# Designing a minibinder against a HigA antitoxin

The target is a HigA family addiction module antitoxin from Desulfovibrionaceae.

Target sequence: MCAAIHPGEILREEYMAPLGLSANAFAIALGIPATRIHEILHEKRGVSTDTAMRLARYFGTDMEMWINLQAQYEACLLKRGRSSCGSSRIGLYRLPFSSYGKV

Starting binder sequence: MTAAEALAVVEREERRARRLARRDPRRARYRDAEWYAEPDLPGGLIRVRIVYEGGTLPLEPQSVKGMPPRAFAVVLRNQL

The predicted pose of the binder on its target:
């Protein structure tokens, strides 16, 4: 069962809080409206590709990290919402198995 | 974070998943699962595979550049 953790929680708790960044100051630093940042931090807005790029540049991450957090969150909501009619889009994997080391 | 730190997160998440599996039938596959991690792939990626009775769950290869440990833990948990 996936955890359904929104990217805004990660941004808030693991990136901004340790640095003491306020939402308003951070929005100015990214060059985007403060309302966009506030909505992401309150988990009312997802991380778009544009926002992912700005976060990656600011924090020194890869852009894919933010894109994947958002995509994984959305996929998890679909799996947990389950209702209806056949969820063919969620997740099957098909990578080859090969030489992995034990952790 | 470093590859060593990422491996430590993977080990912690393996133990967490086993602990939760003892109490939740929906997670039963993780009770005796073995997690495998391949750090330092091309592009700075780390790949994690979870091998359990009846199958293998390959997680998405992931860059940990600029990622604090809890962020990586969430990336792993969102895929379980």
């Amino acid at each position: 069962m996936c955890a359904a953790i929104h990217p805004g929680e990660i941004l808030r708790e693991e990136y901004m809080a340790p640095l003491g960044l306020s939402a308003n100051a951070f929005a100015i630093a990214l060059g985007i409206p403060a309302t966009r940042i506030h909505e992401i931090l309150h988990e009312k807005r997802g991380v778009s590709t544009d926002t992912a790029m700005r976060l990656a540049r600011y924090f020194g991450t890869d852009m894919e990290m933010w894109i994947n957090l958002q995509a994984q969150y959305e996929a998890c909501l679909l799996k947990r919402g389950r209702s209806s009619c056949g969820s063919s889009r969620i997740g099957l994997y098909r990578l080859p198995f090969s030489s992995y080391g034990k952790v | 974070m470093t590859a060593a730190e990422a491996l430590a997160v993977v080990e912690r998440e393996e133990r967490r998943a086993r602990r939760l599996a003892r109490r939740d039938p929906r997670r039963a596959r993780y009770r005796d699962a073995e997690w495998y991690a391949e750090p330092d792939l091309p592009g700075g990626l780390i790949r994690v595979r979870i091998v359990y009775e009846g199958g293998t769950l390959p997680l998405e290869p992931q860059s940990v550049k600029g990622m604090p440990p809890r962020a990586f833990a969430v990336v792993l948990r969102n895929q379980l």

The starting design is an 80-residue minibinder with helices near its two ends and strands and loops between them. It has no reliably placed position on the target, so we begin without an interface to inspect. Nothing here comes from experiment: the structures and the effects on binding are all computational predictions.

Each mutant is built on the best design so far, which we call the reference, and is compared with it. Mutations are carried forward only when the mutant improves on the reference.

## 1. R26K/E38L

The R26K/E38L variant of the binder is predicted to lose affinity. Binder Arg26, in a loop, keeps its positive charge as lysine, while Glu38, in the first strand, trades a carboxylate for a hydrophobic side chain. Neither design sits reliably on the target, so contacts cannot explain the loss.

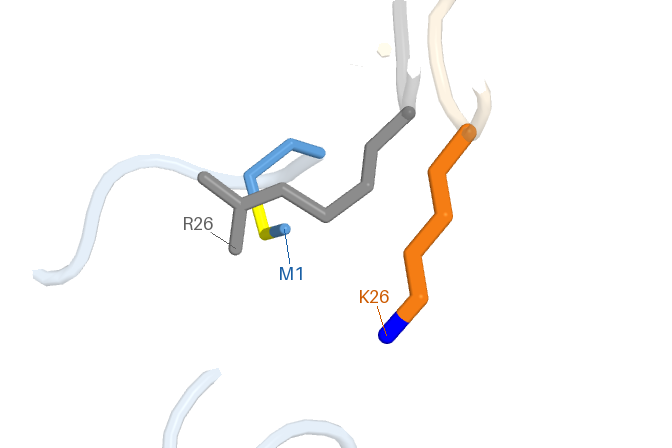
Close-up of R26K with target Met1, showing the old side chain in gray, the new one in orange and the target in blue. The close-ups each come from a single predicted structure, whose polar contacts are dashed; some don't hold up in repeat predictions, and the text doesn't count them.

## 2. R49F/R70M

The computed outcome of R49F/R70M is a loss of binding to the target. Two binder arginines become hydrophobic, Arg49 in the second strand and Arg70 in the second helix. The placement remains uncertain, and we cannot tell which mutation is responsible.

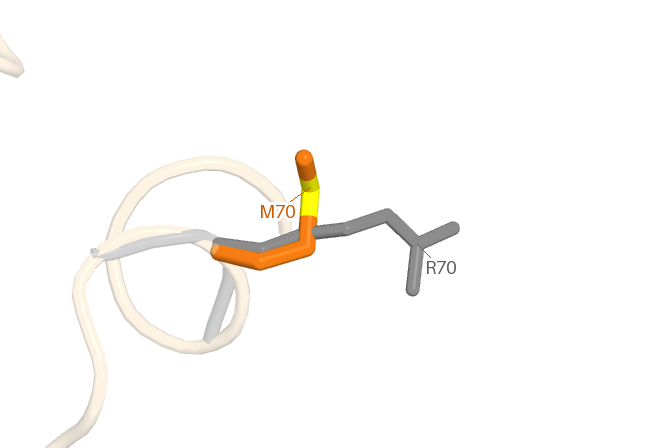
R70M, with the old binder laid onto the new pose and no target residue near enough to draw.

## 3. A37V/T56P/P68S

In the model, A37V/T56P/P68S leaves the binder about as sticky toward the target as before. Its first strand gains a branched valine, one loop gains a proline, and another loses one. Proline restricts the backbone, so loop flexibility may change, but no dependable binding position emerges. The starting design remains the reference.

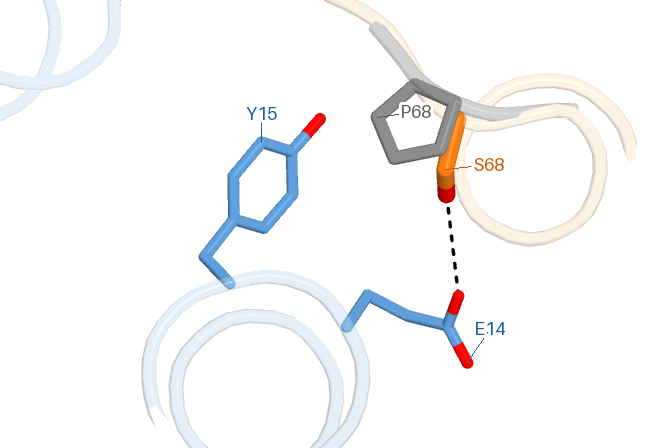
P68S, shown with target Glu14 and Tyr15.

## 4. P58M/R70K/N78H

The P58M/R70K/N78H variant shows poorer predicted binding. A binder loop proline becomes a flexible methionine, while in the second helix Arg70 becomes lysine and the amide of Asn78 gives way to an imidazole ring. With no settled interface before or after, the cause stays open.

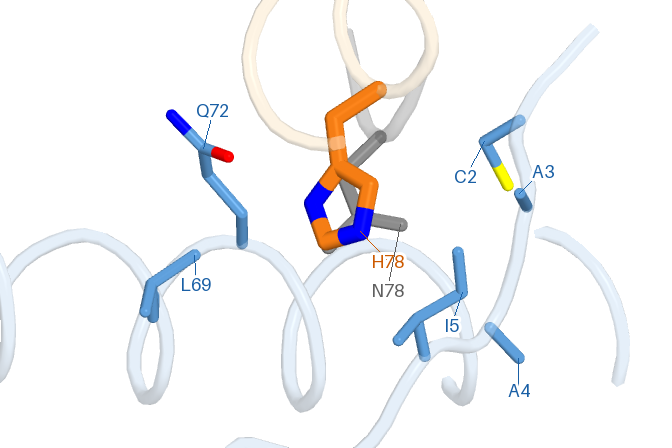
N78H, shown with target residues including Ala3, Ile5, Leu69 and Gln72.

## 5. Q62Y/S63G/K65E

The Q62Y/S63G/K65E mutant loses affinity in the prediction. A single binder loop acquires an aromatic ring, loses a hydroxyl and has a positive charge reversed. Any of these could matter, and there are no trustworthy contacts to separate them.

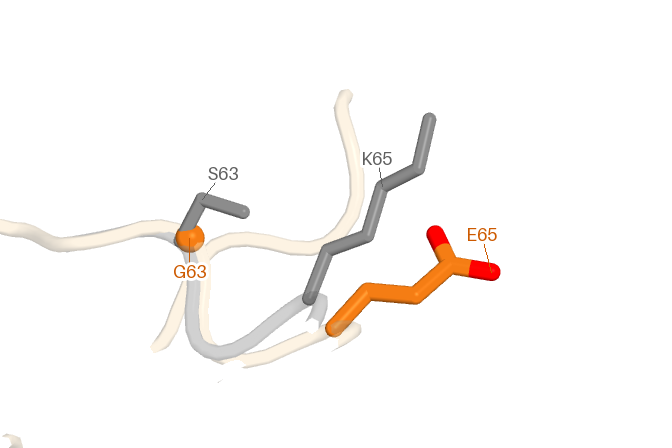
K65E and S63G, with the old binder overlaid on the new pose and no target residue in drawing range.

## 6. K65R/L80V

The outcome of K65R/L80V is no real change in predicted binding. Unlike the reference, however, this mutant takes up a definite position. Binder Arg65, in a loop, forms a salt bridge with target Asp62, rests against Thr61 and hydrogen bonds to the backbone of Gly60 and Thr61. Val80, at the binder's C terminus, only grazes target Met1 and Cys2.

Arginine's flat guanidinium group can donate hydrogen bonds across a wider span than lysine's amine, which plausibly suits this target loop. Still, attractive contacts do not guarantee a better design, and neither mutation is carried forward from this mutant.

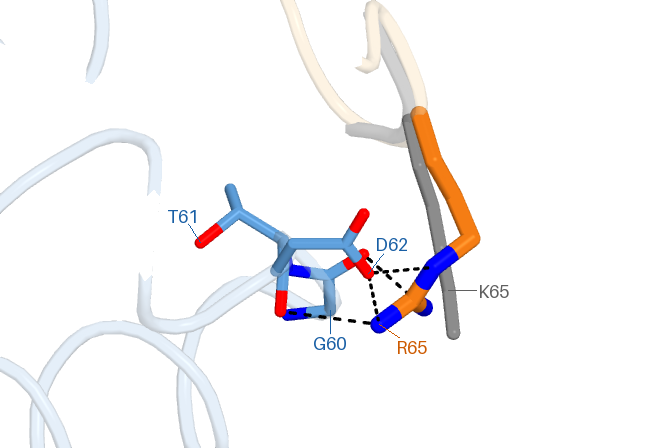
K65R, shown with target Gly60, Thr61 and Asp62.

## 7. K65Y/R70H

As modelled, K65Y/R70H renders the binder less sticky toward the target. Rings replace two of its positively charged side chains, Lys65 in the loop and Arg70 in the second helix. Losing that charge may hurt, but neither design is placed well enough to show it.

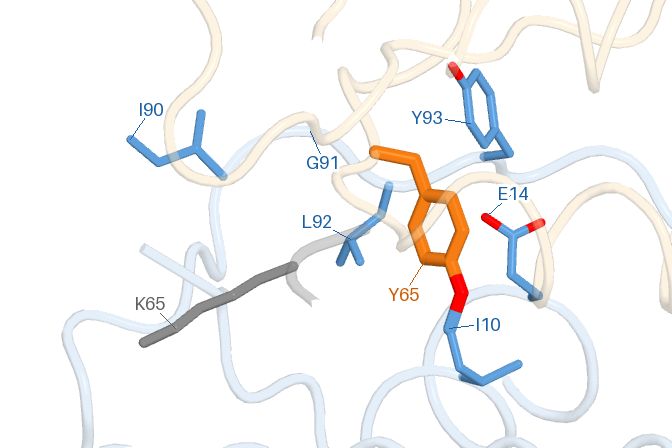
K65Y, with the old binder laid onto the new pose and target residues including Ile10, Glu14, Leu92 and Tyr93.

## 8. R70F

The R70F variant shows poorer computed binding. This is a single mutation, so the loss belongs to binder position 70, where a hydrophobic ring serves less well than arginine. The binder's position is still unresolved, so no particular contact can be blamed.

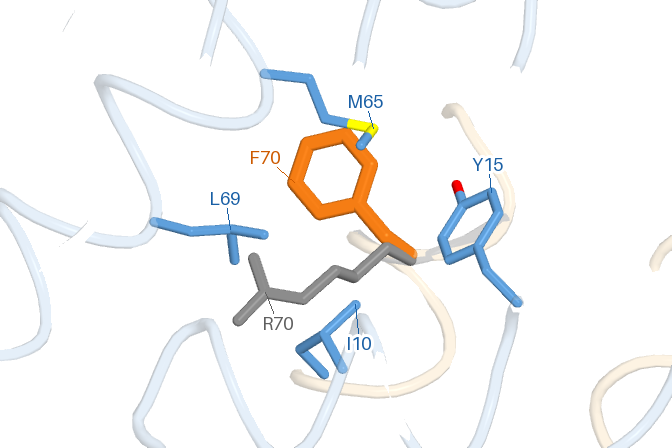
R70F, with the old binder overlaid on the new pose and target Ile10, Tyr15, Met65 and Leu69.

## 9. A37P

The A37P variant of the binder is expected to lose affinity. No reliable contacts are available to explain this. Proline lacks the backbone NH that strands use to pair, so one reasonable inference is that it disturbs the binder's first strand.

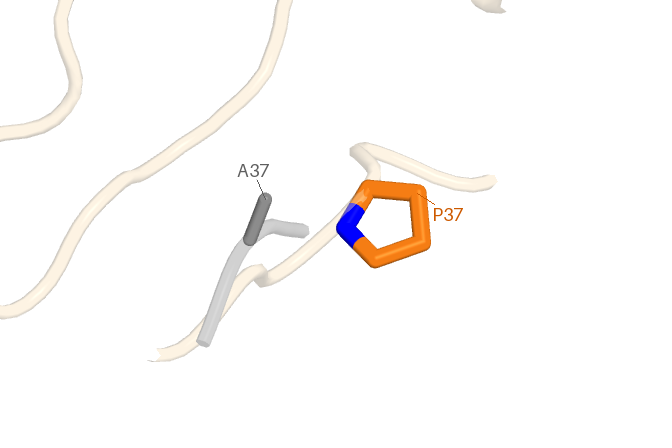
A37P, with the old binder laid onto the new pose and no target residue close enough to show.

## 10. P58T/N78F

The predicted outcome of P58T/N78F is a loss of binding. Binder Pro58 becomes a small polar threonine, and Asn78 in the second helix becomes a bulky phenylalanine, whose ring cannot make the amide's hydrogen bonds. Without a defined interface, we cannot assign the loss to either.

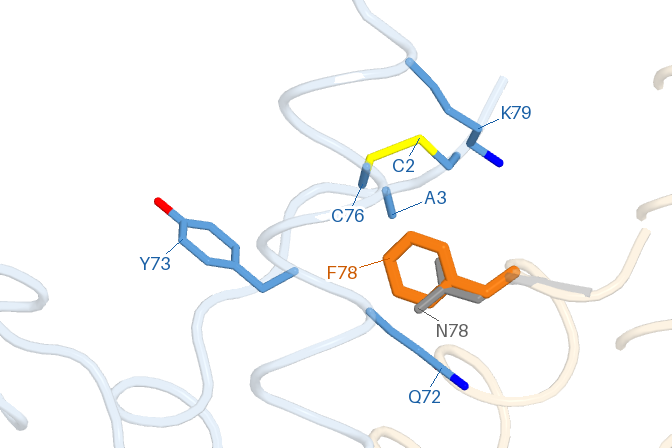
N78F, with the old binder overlaid on the new pose and target residues including Cys2, Ala3, Gln72 and Tyr73.

## 11. Y36M/E38L

In the calculation, Y36M/E38L makes the binder less sticky toward the target. Its first strand loses an aromatic ring and a negative charge, and its placement stays uncertain. Both mutants containing E38L fare worse, but each carries a second mutation, so the case against leucine is only suggestive.

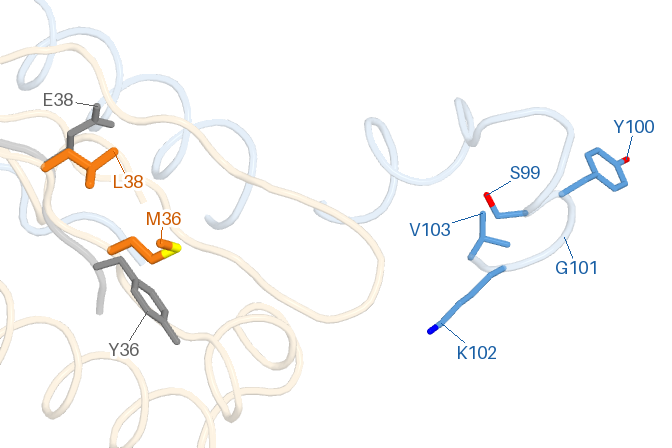
Y36M and E38L, shown with target residues Ser99 through Val103.

## 12. L7I

The L7I variant shows essentially unchanged binding in the model. Leucine and isoleucine are hydrophobic isomers, and the new Ile7 in the binder's first helix makes no consistent contact with the target. A neutral result fits so mild a change away from the interface. The reference is still the starting design.

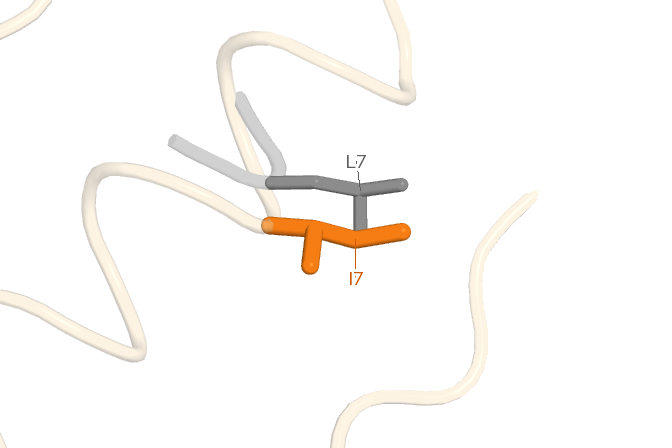
L7I, with no target residue near enough to draw.

## 13. K65R/P68A

The K65R/P68A variant of the binder gains predicted affinity and becomes the new reference. Where the starting design has no settled position, this mutant has a defined interface. Binder Arg65 again pairs with target Asp62, lies against Thr61 and hydrogen bonds to the backbone of Gly60 and Thr61. Binder Ala68, in the loop leading into the second helix, nestles against target Glu14 and Tyr15, and its backbone hydrogen bonds to Tyr15.

Replacing proline with alanine frees a backbone NH and relaxes the loop while keeping the side chain small, which may let it approach the target helix. Since K65R/L80V gives no gain, it is tempting to credit P68A. But neither K65R nor P68A is tested alone, so the credit goes to the pair, and both are carried forward.

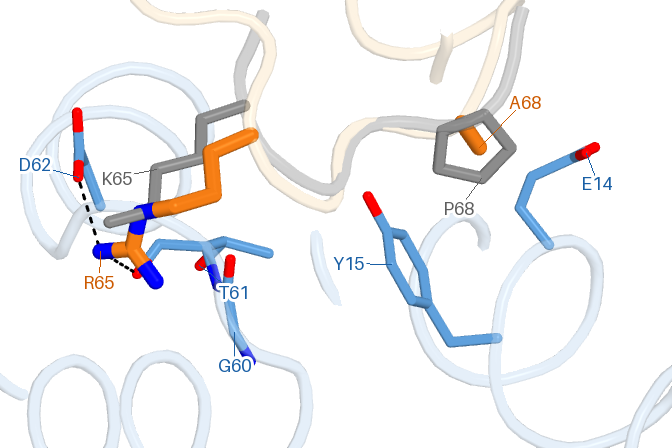
K65R and P68A, shown with target Glu14, Tyr15, Gly60, Thr61 and Asp62.

## 14. A68E

The outcome of A68E is a large loss of predicted binding. In the reference, binder Ala68 fits against target Glu14 and Tyr15, with a backbone hydrogen bond to the tyrosine. With glutamate there, the binder no longer has a reliable position at all. The likely reason is that a longer, negatively charged side chain crowds the site and repels target Glu14. Alanine stays.

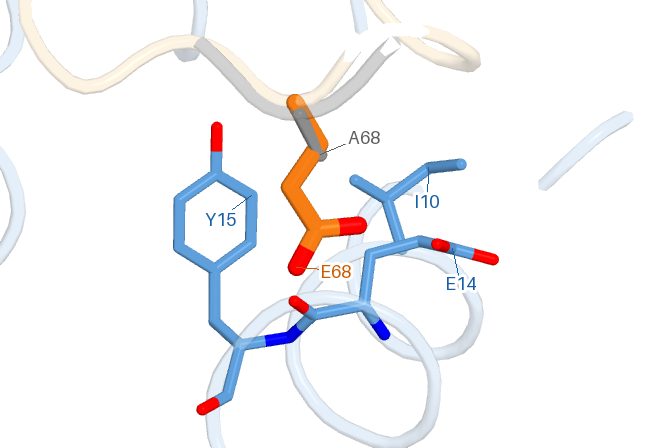
A68E, with the variant laid onto the earlier design's pose beside target Ile10, Glu14 and Tyr15.

## 15. S63H

In the prediction, S63H renders the binder less sticky toward the target. Binder Ser63 hydrogen bonds to target Asp62, the same residue that binder Arg65 engages, whereas the histidine mutant cannot be placed with confidence. The larger ring may fit poorly here and unsettle the loop, so the loss need not come from the hydrogen bond itself. Serine is retained.

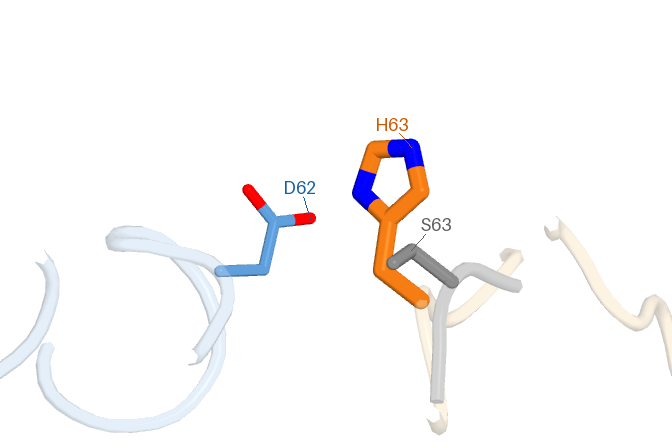
S63H, shown with target Asp62.

## 16. V75L

The V75L variant shows far better predicted binding. Val75, in the binder's second helix, has no persistent contact with the target, but Leu75 packs against target Asn68 and Leu69, and the binder shifts its position.

Leucine reaches one carbon farther than valine and is generally more comfortable in a helix. The extra reach probably lets it bury hydrophobic surface against the target helix, although the overall shift may contribute too. This single mutation accounts for the gain, and the reference is now K65R/P68A/V75L.

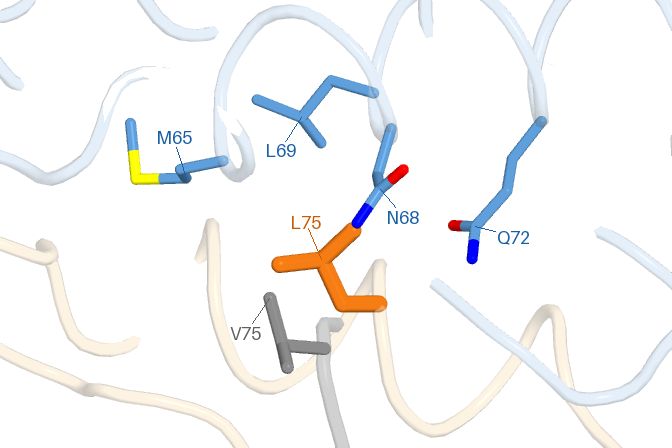
V75L, shown with target Met65, Asn68, Leu69 and Gln72.

## 17. A33L/L45V/R70K

The A33L/L45V/R70K mutant is computed to lose affinity. Binder loop positions 33 and 45 have no lasting target contact before or after. Binder Arg70, however, forms salt bridges with target Glu9, Glu13 and Glu14, and lies along Glu9, Ile10 and Glu14. Lysine keeps most of this but gives up the salt bridge to Glu14 and the packing against Glu9.

Positive charge alone may therefore be insufficient, with the broad guanidinium better able to span this acidic patch. That is an inference, because the three mutations come together. None is kept.

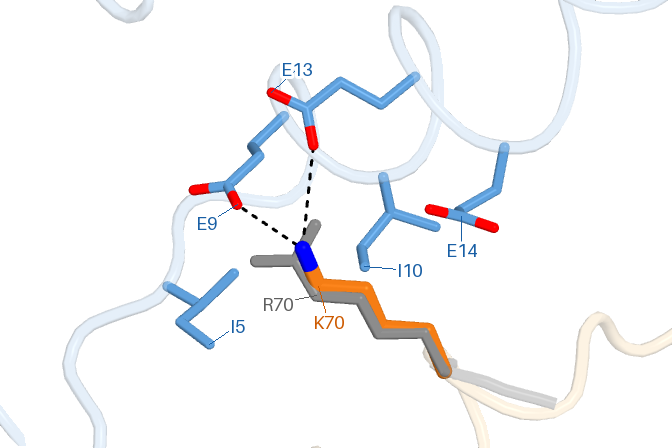
R70K, shown with target Ile5, Glu9, Ile10, Glu13 and Glu14.

## 18. R29P/Q62L/Q79S

The modelled outcome of R29P/Q62L/Q79S is a gain in binding, and this mutant becomes the reference. The mutated residues' own contacts do not explain why. Binder loop positions 29 and 62 make no regular contact with the target in either design, and position 79 in the second helix only brushes target Gln72, whether it is glutamine or serine.

The contacts change elsewhere. The backbone of binder Leu75 gains a hydrogen bond to target Gln72, while binder Ser63 and Asn78 lose theirs to target Asp62 and Gln72, respectively. A subtle adjustment of fit may be responsible, but no single mutation can take the credit.

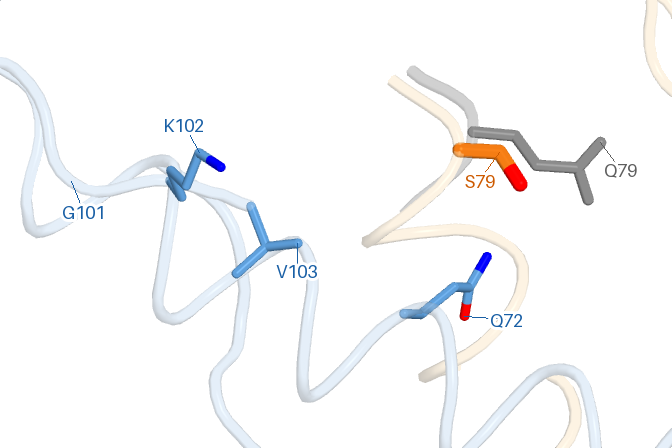
Q79S, shown with target Gln72, Gly101, Lys102 and Val103.

## 19. W35F/P39I/R70K

By prediction, W35F/P39I/R70K leaves the binder less sticky toward the target. Binder positions 35, in the first strand, and 39, in a loop, lack stable target contacts in both designs. Lys70 once more misses the salt bridge to target Glu14 and the packing against Glu9.

Elsewhere, binder Ser63 and Asn78 regain their hydrogen bonds to target Asp62 and Gln72. Binder Arg27 loses its bond to the backbone of target Met1, and the backbone of binder Leu75 loses its bond to target Gln72. The repeated pattern at position 70 strengthens the case for arginine without isolating it. The reference stands.

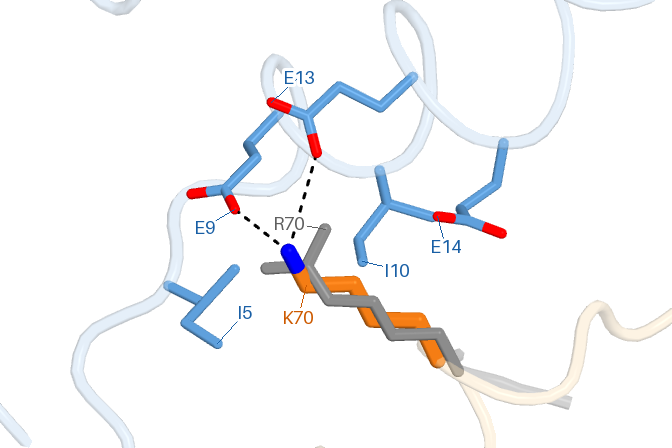
R70K, drawn alongside target Ile5, Glu9, Ile10, Glu13 and Glu14.

## The resulting design and what the target wants

The best design is mutant 18, which carries R29P/Q62L/K65R/P68A/V75L/Q79S. Its predicted binding is far better than that of the starting design, and its interface is modelled with confidence.

Final binder sequence: MTAAEALAVVEREERRARRLARRDPRRAPYRDAEWYAEPDLPGGLIRVRIVYEGGTLPLEPLSVRGMAPRAFAVLLRNSL

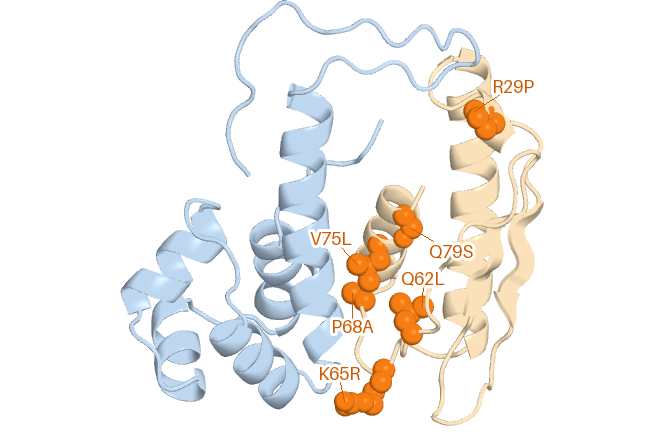
The whole final complex, with the target in pale blue, the binder in pale orange and the side chains that differ from the start as orange spheres.

The predictions favor a binder that meets two acidic sites with arginines. Binder Arg65 engages target Asp62 and the neighboring backbone of Gly60 and Thr61, while binder Arg70 spans target Glu9, Glu13 and Glu14. Between them, a small residue is favored at binder position 68: alanine fits against target Glu14 and Tyr15, and the backbones of binder Gly66 and Ala68 both hydrogen bond to that tyrosine.

The modelled interface also rests on hydrophobic side chains with enough reach. The clearest case is leucine at binder position 75, against target Asn68 and Leu69. Binder Val74 packs against target Ile5 and Leu69, and binder Met67 against target Met65, though neither position is varied here. Near the target's N terminus, binder Arg27 and Asn78 supply polar groups that hydrogen bond to the backbone of target Met1 and Ala3, respectively.

The predictions argue against glutamate at binder position 68, histidine at 63 and proline at 37 in the first strand. They also discourage replacing binder Arg70: every mutant that does so fares worse, even with lysine, although only phenylalanine is tested alone. Overall, they favor arginines facing the target's acids, a compact loop beside its Tyr15, and a leucine long enough to reach the helix that carries its Leu69.